User: The target is a cytidine deaminase from the Parcubacteria group: MKTVKGKQIRPSWEEMGMEMAELMAKRSVCLHYQVGASFWRGNKPLVSGYNGPPRRIVHCSEVGCAKETGDNGGKCRGAHAEMNAIVNAALHGISIGGATVYCSYRPCLECSKHLINAEVVRFVYKYDYDKELEATEMLKAAGIELLKYSDFLKALGKGVIK

The starting design is a 74-residue minibinder: GDEEIEELMEKLFSDYFPPDFISQILSTFLPDGDPDDFIDFLRKMFYKMGDYDEEDYEIFEELIELLKERKKSN

A model of the two together, with the target as the first chain:
Amino acid sequence: MKTVKGKQIRPSWEEMGMEMAELMAKRSVCLHYQVGASFWRGNKPLVSGYNGPPRRIVHCSEVGCAKETGDNGGKCRGAHAEMNAIVNAALHGISIGGATVYCSYRPCLECSKHLINAEVVRFVYKYDYDKELEATEMLKAAGIELLKYSDFLKALGKGVIK
Amino acid sequence: GDEEIEELMEKLFSDYFPPDFISQILSTFLPDGDPDDFIDFLRKMFYKMGDYDEEDYEIFEELIELLKERKKSN
């Protein structure tokens, strides 16, 4: 909780969006990248997700990363946070068109295709691990805003985005 | 139990968390996790919403106690 001169500073709704994504990331059992995503329309959350094995599949935290142990044919068991959130929307019949997505990491190319078809309007990410220029180019061509979280907060503070 | 937690969540947060979302996040954080990070998030959400009366504060503290008791039972 932040304070300034003895007054409690409440997080903005945009800060709550990223905090929800990071909260989701803490549930990830991946040993390498803990990724969380939250989908919001205005100040209302719609769905969330984190990366990891499907339901009823063994957790990487318990048995090790398949890419390292050779289990699962040496292939990652995990689905991506963004895609898990989209699947949750489908599972529960929740419309996500027009959403702003908060995610701890940039989207990969495959998730970008699905985000475009879901008609999200903005993707805000916190960390730059690996850049996929193709994902960036595809999102831009589709008219989806892709913003680093720190730049997003600055733009909100200056009133240049809403 | 878990039904009581959901009822208190709805009483406190239904203006911002649709019922489908409340059910979704509880299913994420109740079964097998340490609730401390979830509790920290709920405190921030409670403060963001503002203007609580004494009853709302009591409901919030009861919710937090139920979440902490669930941790001890696991």

How does it sit on the target?

Expert: It rests mainly on its second and third helices. Binder Phe21, Ile25, Phe29, Phe41 and Met45 cover a hydrophobic stripe formed by target Trp13, Met16, Met20, Leu23 and Met24. Around it, binder Asp32, Asp37 and Lys44 form salt bridges with target Arg27, Lys26 and Glu19, respectively. All structures and binding effects here are computed, not measured.

User: The first step is F17W. Binder Phe17, in a loop, rests against target Pro45. What happens to binding?

Expert: It is predicted to stay put, so the starting sequence remains the working design. Tryptophan keeps target Pro45 and reaches Met20, but binder Tyr16 loses target Trp13 and Asn43. The gains and losses may cancel.

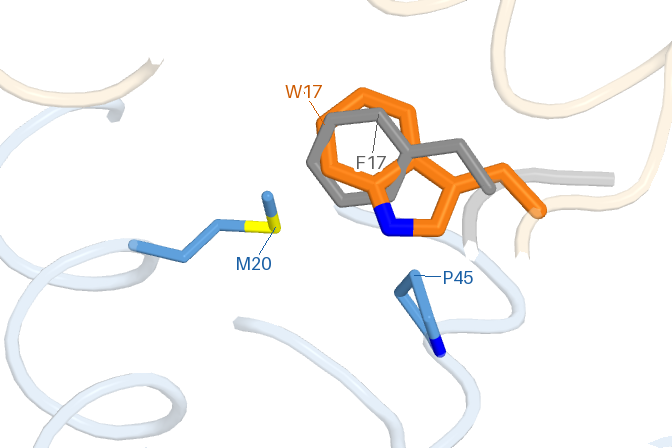
F17W beside target Met20 and Pro45, with the old side chain gray, the new one orange and target residues blue. Each close-up shows one of several predicted models, with close polar atoms joined by dashes; a bond that most other predictions lack is treated as absent in the text.

User: Binder Asp20, in helix 2, only grazes target His92 and Ile94. Will the target be bound less tightly after D20A?

Expert: No, more tightly, by prediction, and D20A enters the working design. Alanine settles against target Ile94. A small nonpolar group probably suits that hydrophobic neighbor better than a carboxylate does.

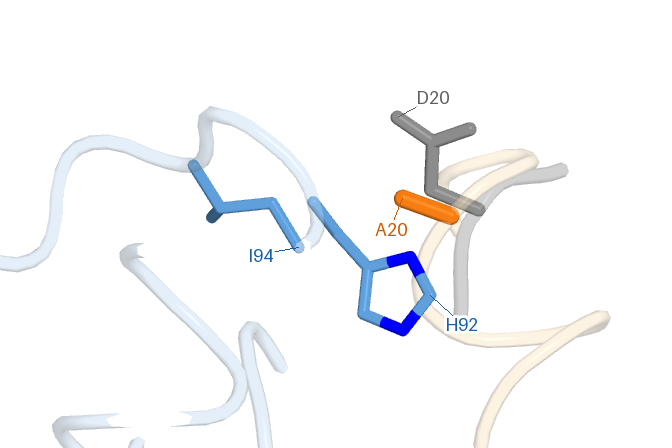
D20A with target His92 and Ile94.

User: Binder Gln24, in helix 2, hydrogen-bonds to target Ser48 and touches Asn88, while binder Tyr57, in helix 4, has no stable contact. Is binding preserved in Q24I+Y57E?

Expert: Preserved and improved, the prediction says, and both mutations are carried forward. Ile24 lies against target Val47, Asn88 and His92, while binder Glu57 finds no lasting partner at this stage. Nonpolar packing plausibly outweighs the lost hydrogen bonds, but neither mutation is tested alone.

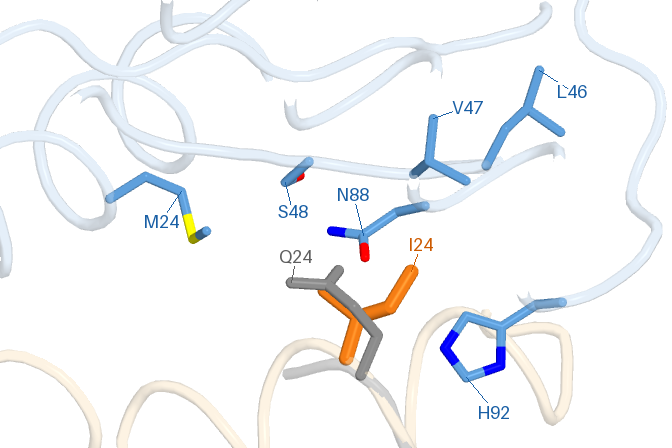
Q24I with target Val47, Ser48, Asn88 and His92.

User: Binder loop residue Tyr16 touches target Trp13 and Asn43. Binder Thr28, in helix 2, meets target Met24, Arg27 and Tyr50. Gain, loss or no change from Y16L+T28Q?

Expert: A predicted loss, so neither is kept. Leu16 retains only target Trp13. Gln28 gains hydrogen bonds to target Ser48 but stops packing against Met24 and Arg27, and binder Ala20 and Ile24 also lose contacts. The new bonds may not repay the lost packing.

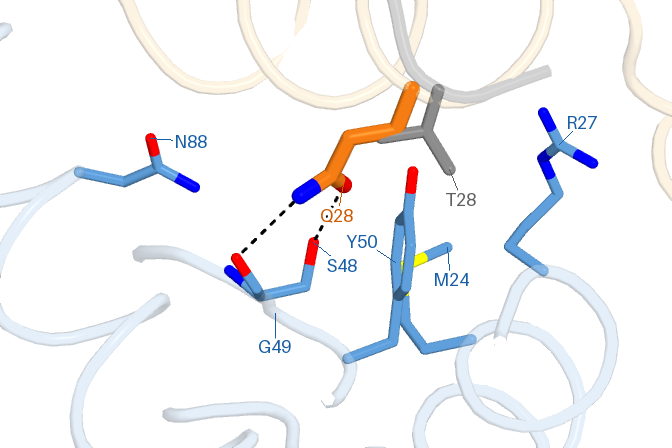
T28Q with target Met24, Arg27, Ser48 and Tyr50.

User: T28Y+D32I changes that same threonine along with binder Asp32, a loop residue that now just brushes target Arg27. Does it help or hurt?

Expert: It hurts predicted binding, and the pair is dropped. Tyr28 hydrogen-bonds to target Asn88, and Ile32 leans on target Arg27. However, binder Ala20 and Ile24 lose target His92 and Asn88, respectively, so the large ring may be crowding the neighboring patch.

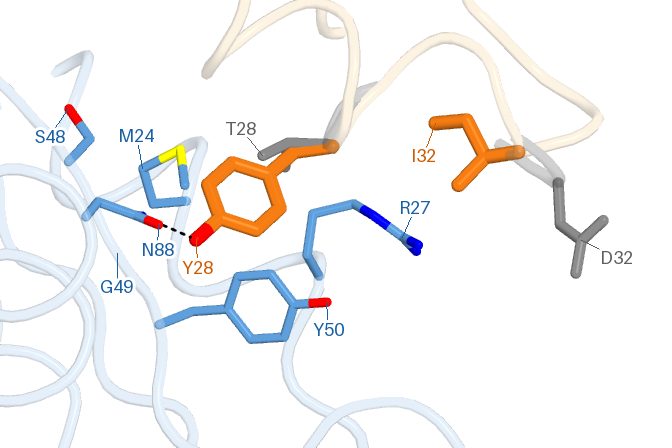
T28Y+D32I with target Met24, Arg27, Tyr50 and Asn88.

User: In binder helix 3, Asp37 forms a salt bridge with target Lys26, and Phe38 skims target Leu23. Is D37P+F38V predicted to improve on the working design?

Expert: No, it is roughly equal, and is not adopted. Both new residues contact target Leu23, and this added packing may offset the missing salt bridge.

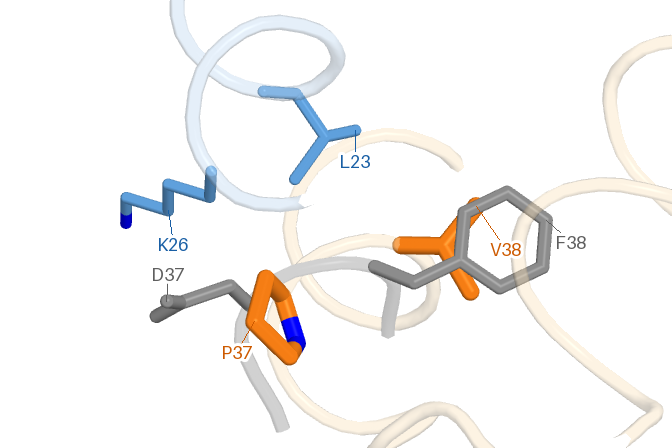
D37P+F38V with target Leu23 and Lys26.

User: Binder Phe29, in helix 2, sits against target Leu23, Met24 and Arg27, while binder Phe38 hardly reaches that leucine. What happens to binding with F29E+F38I?

Expert: It is expected to fall sharply, and the working design stands. No reliable bound arrangement emerges, so there are no new contacts to describe. Putting a charge against the hydrophobic stripe is a likely cause, though the mutation at position 38 may contribute.

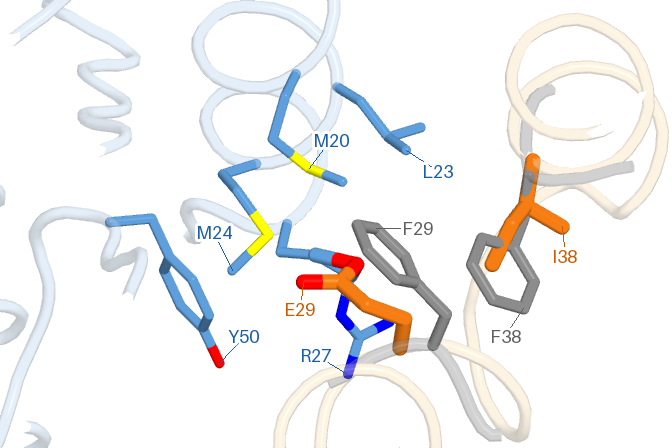
F29E+F38I with target Leu23, Met24 and Arg27.

User: Binder Lys48, in helix 3, lies along target Pro11, Ser12 and Trp13 and hydrogen-bonds to the proline's backbone, near the like charge of target Arg10. Will the target be bound less tightly after K48W?

Expert: Yes, less tightly in the model, so lysine stays. Tryptophan touches target Met1, Gln8, Arg10 and Pro11, giving up Ser12, Trp13 and the bond to Pro11. Contacts toward the target's possibly mobile N-terminus may be a poor exchange.

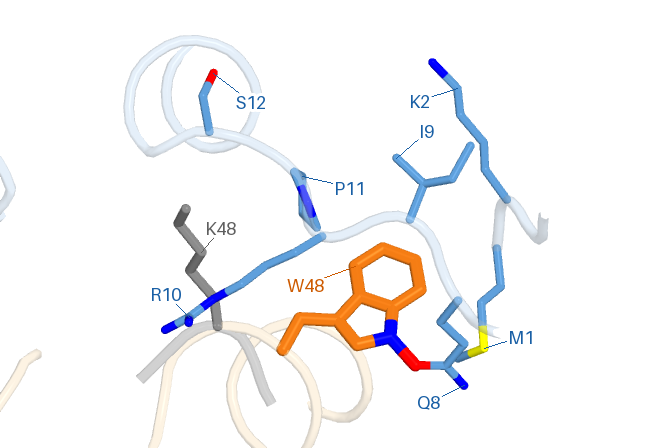
K48W with target Met1, Gln8, Arg10 and Pro11.

User: Also in binder helix 3, Phe41 covers target Met16, Glu19, Met20 and Leu23, and Tyr47 lightly touches target Gln8 and Arg10. Is binding preserved in F41R+Y47R?

Expert: No, predicted binding is greatly reduced, and both are discarded. The binder cannot be placed on the target with any certainty. Replacing a central aromatic ring with a charged group probably disrupts the interface core, although the two effects cannot be separated.

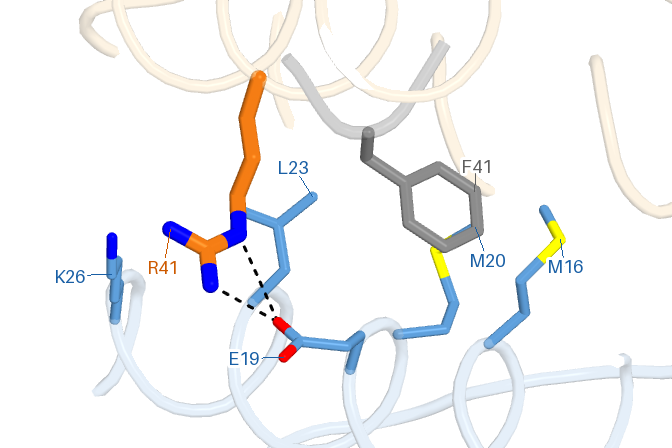
F41R with target Met16, Glu19, Met20 and Leu23.

User: F29L+F38Y returns to binder Phe29, on target Leu23, Met24 and Arg27, and to binder Phe38, at the fringe of that leucine. Gain, loss or no change?

Expert: A large computed loss, so both phenylalanines remain. The replacements keep the same partners, while binder Ile24 and Thr28 lose packing against target Asn88 and Arg27, respectively. These modest shifts do not readily explain so large a drop.

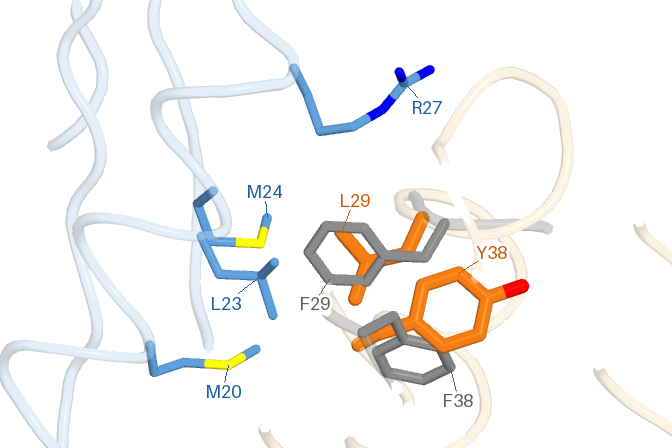
F29L+F38Y with target Met20, Leu23, Met24 and Arg27.

User: Binder Pro18, in the loop before helix 2, touches target Ile94. Does P18S help or hurt?

Expert: It helps, according to the prediction, and joins the working design. Serine has no persistent target contact, and binder Asp15 loses its backbone hydrogen bond to target Lys44, so the contacts do not explain the gain. Perhaps a more flexible loop lets the helix seat better.

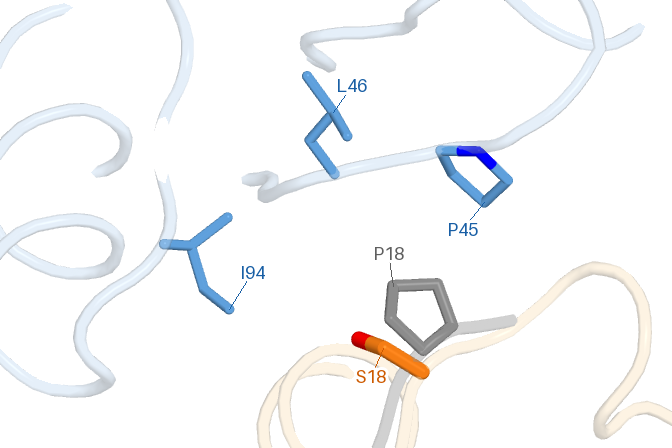
P18S with target Pro45, Leu46 and Ile94.

User: Binder Lys48 still runs along target Pro11, Ser12 and Trp13. Is K48F predicted to be an improvement?

Expert: No, it comes out about level, and lysine is retained. Phenylalanine rests on target Arg10 and Pro11, and binder Met49 also reaches that proline. Removing the charge repulsion may balance the loss of lysine's contacts.

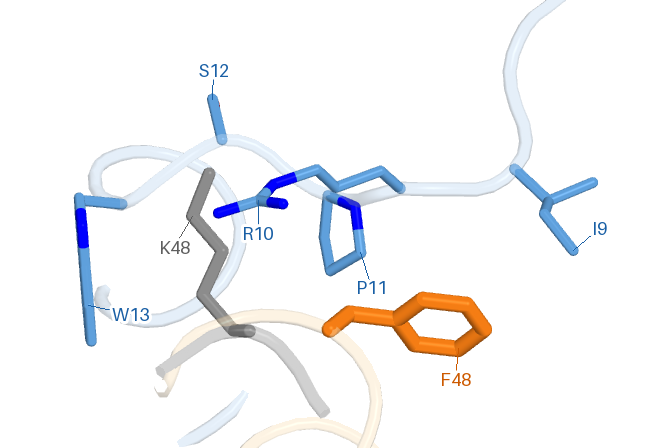
K48F with target Arg10, Pro11, Ser12 and Trp13.

User: And what happens to binding with K48Y, which replaces the same lysine beside target Arg10?

Expert: It is expected to hold steady, leaving the working design unchanged. Tyrosine contacts target Arg10 and Pro11 and hydrogen-bonds to Gln8. All three aromatics give up target Ser12 and Trp13, yet only tryptophan fares worse, so its greater bulk may be the difference.

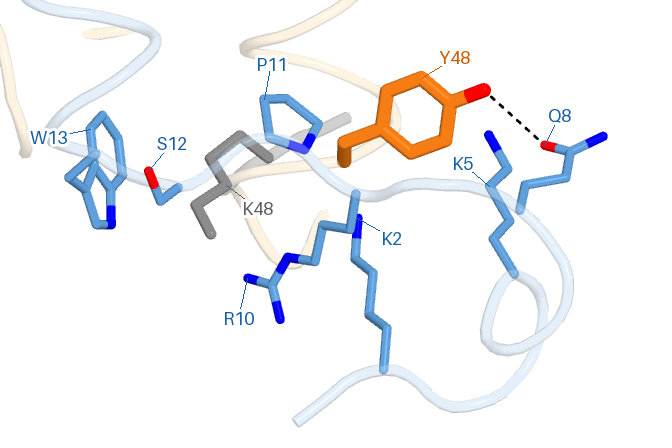
K48Y with target Gln8, Arg10, Pro11 and Trp13.

User: Binder Met45, in helix 3, nestles against target Trp13 and Met16. Will the target be bound less tightly after M45S?

Expert: Yes, modelled binding is weaker, so methionine stays. Serine loses target Trp13 and scarcely reaches Met16. It is probably too short and polar to cover this end of the stripe.

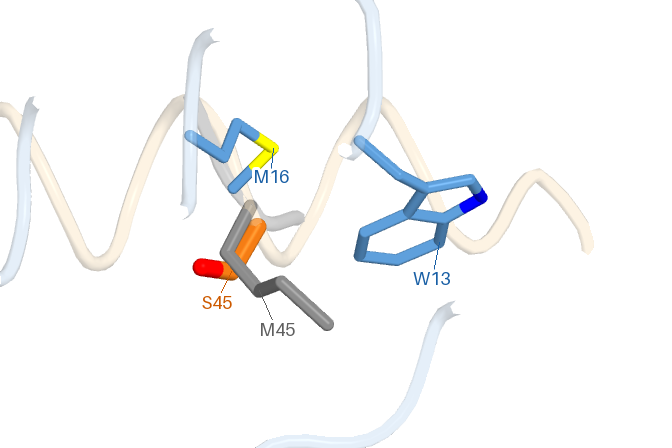
M45S with target Trp13 and Met16.

User: In the binder loop after helix 2, Asp32 makes a backbone hydrogen bond to target Arg27, which binder Gly33 only grazes. Is binding preserved in D32Q+G33Y?

Expert: No, it is predicted to drop steeply, and the pair is set aside. Gln32 keeps the bond and Tyr33 lies against target Arg27, but binder Pro31 loses its backbone bond to that arginine. Glycine may allow a loop shape that tyrosine strains, and removing the negative charge could also matter.

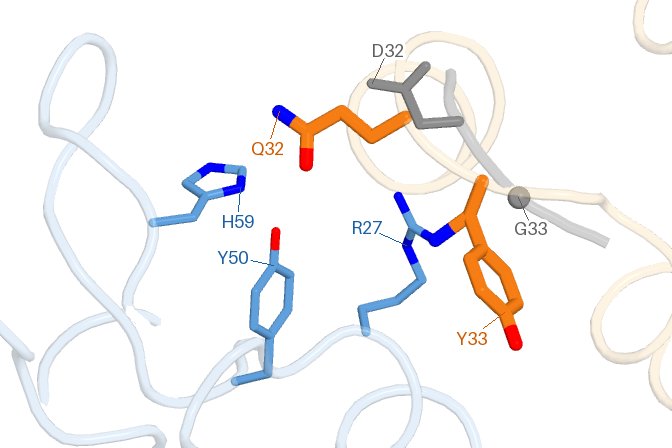
D32Q+G33Y with target Arg27, Tyr50 and His59.

User: In binder helix 3, Arg43 has no regular target partner, while Lys44 touches target Met16 and forms a salt bridge with Glu19. Gain, loss or no change from R43H+K44H?

Expert: A large predicted loss, and neither is adopted. His43 brushes target Met1 and Lys2. His44 contacts target Pro11, Met16 and Glu19, with a hydrogen bond replacing the salt bridge. Histidine is mostly uncharged at neutral pH, so it may be a poorer partner for the glutamate.

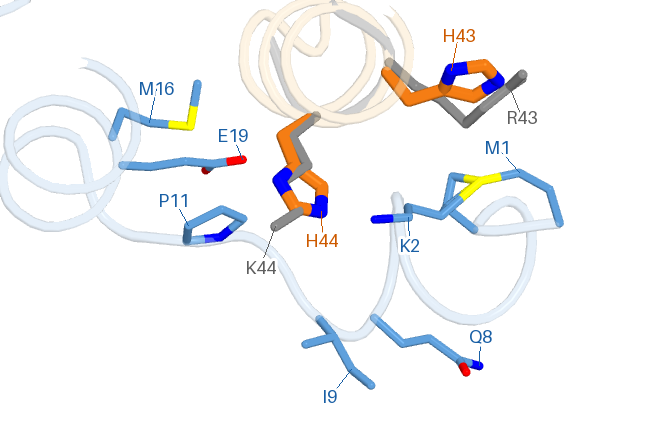
R43H+K44H with target Met1, Lys2, Pro11, Met16 and Glu19.

User: D32E lengthens binder Asp32, which has that backbone bond to target Arg27. Does it help or hurt?

Expert: Neither, by prediction, so aspartate remains. Glutamate only skims target Arg27, and binder Pro31 loses its bond there too. This suggests that those backbone bonds are dispensable, at least while the negative charge is kept.

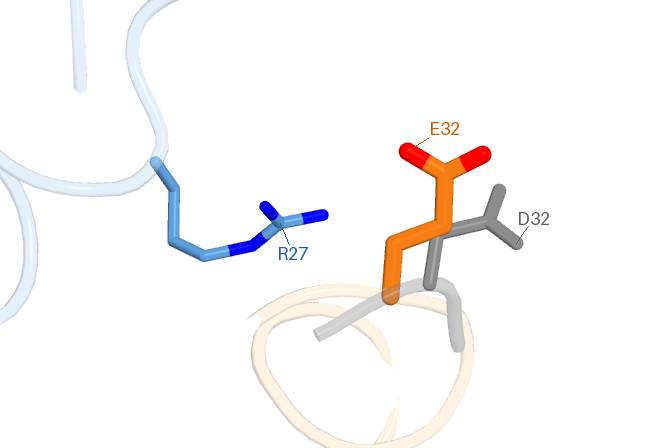
D32E with target Arg27.

User: Binder Thr28 meets target Met24, Arg27 and Tyr50, and binder Lys44 meets target Met16 and Glu19. Is T28Q+K44F predicted to improve on the working design?

Expert: No, it is a large setback and is not kept. Gln28 again hydrogen-bonds to target Ser48, while Phe44 keeps target Met16 but cannot form the salt bridge. Both variants lacking that bridge fare far worse, which suggests it matters, though each carries a second mutation.

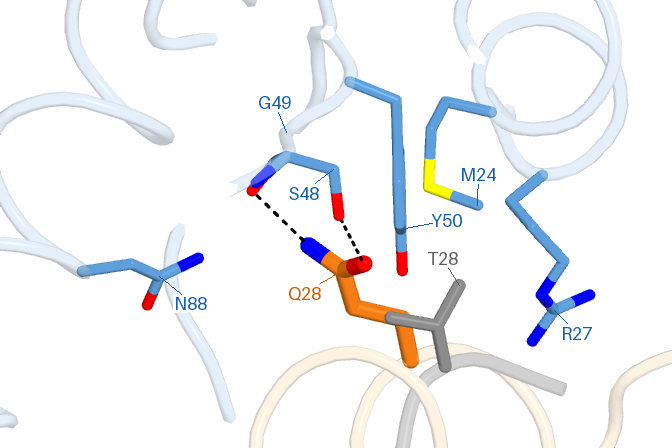
T28Q with target Met24, Arg27, Ser48 and Tyr50.

User: Which design is best overall, and what does this target want from a binder?

Expert: The best carries P18S+D20A+Q24I+Y57E and is predicted to bind far better than the start, with a confidently modelled interface.

Its sequence is: GDEEIEELMEKLFSDYFSPAFISIILSTFLPDGDPDDFIDFLRKMFYKMGDYDEEDEEIFEELIELLKERKKSN

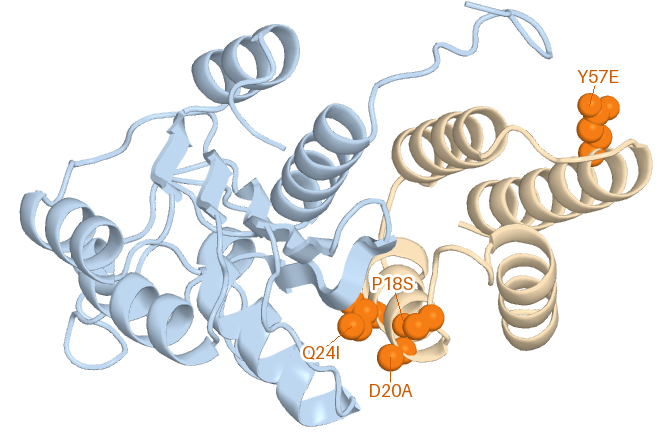
The final complex, with the target pale blue, the binder pale orange and side chains that differ from the start as orange spheres.

The predictions favor large hydrophobic side chains over the target helix running from Trp13 to Met24, supplied by binder Phe21, Phe29, Phe41 and Met45. Of these, only Met45 is tested alone, and the case for Phe21 rests on contacts. Beside this core, the target patch of Val47, Asn88, His92 and Ile94 appears to prefer nonpolar partners, with a small alanine at binder position 20 and isoleucine at 24.

At the binder's rim, the predictions favor compact Thr28, positive Lys44 opposite target Glu19, and an acidic residue followed by glycine at positions 32 and 33 near target Arg27, though this evidence comes largely from paired mutations. Binder Ser18 is preferred to proline without a steady contact of its own. Binder Glu57 forms a salt bridge with target Lys5 in the final model, but its separate contribution is unknown.

The changes to avoid are charged or small polar residues in the core, longer side chains at binder position 28, removal of the charge at 44, and tryptophan at 48. Extra aromatic bulk at the edges adds contacts here without improving predicted binding.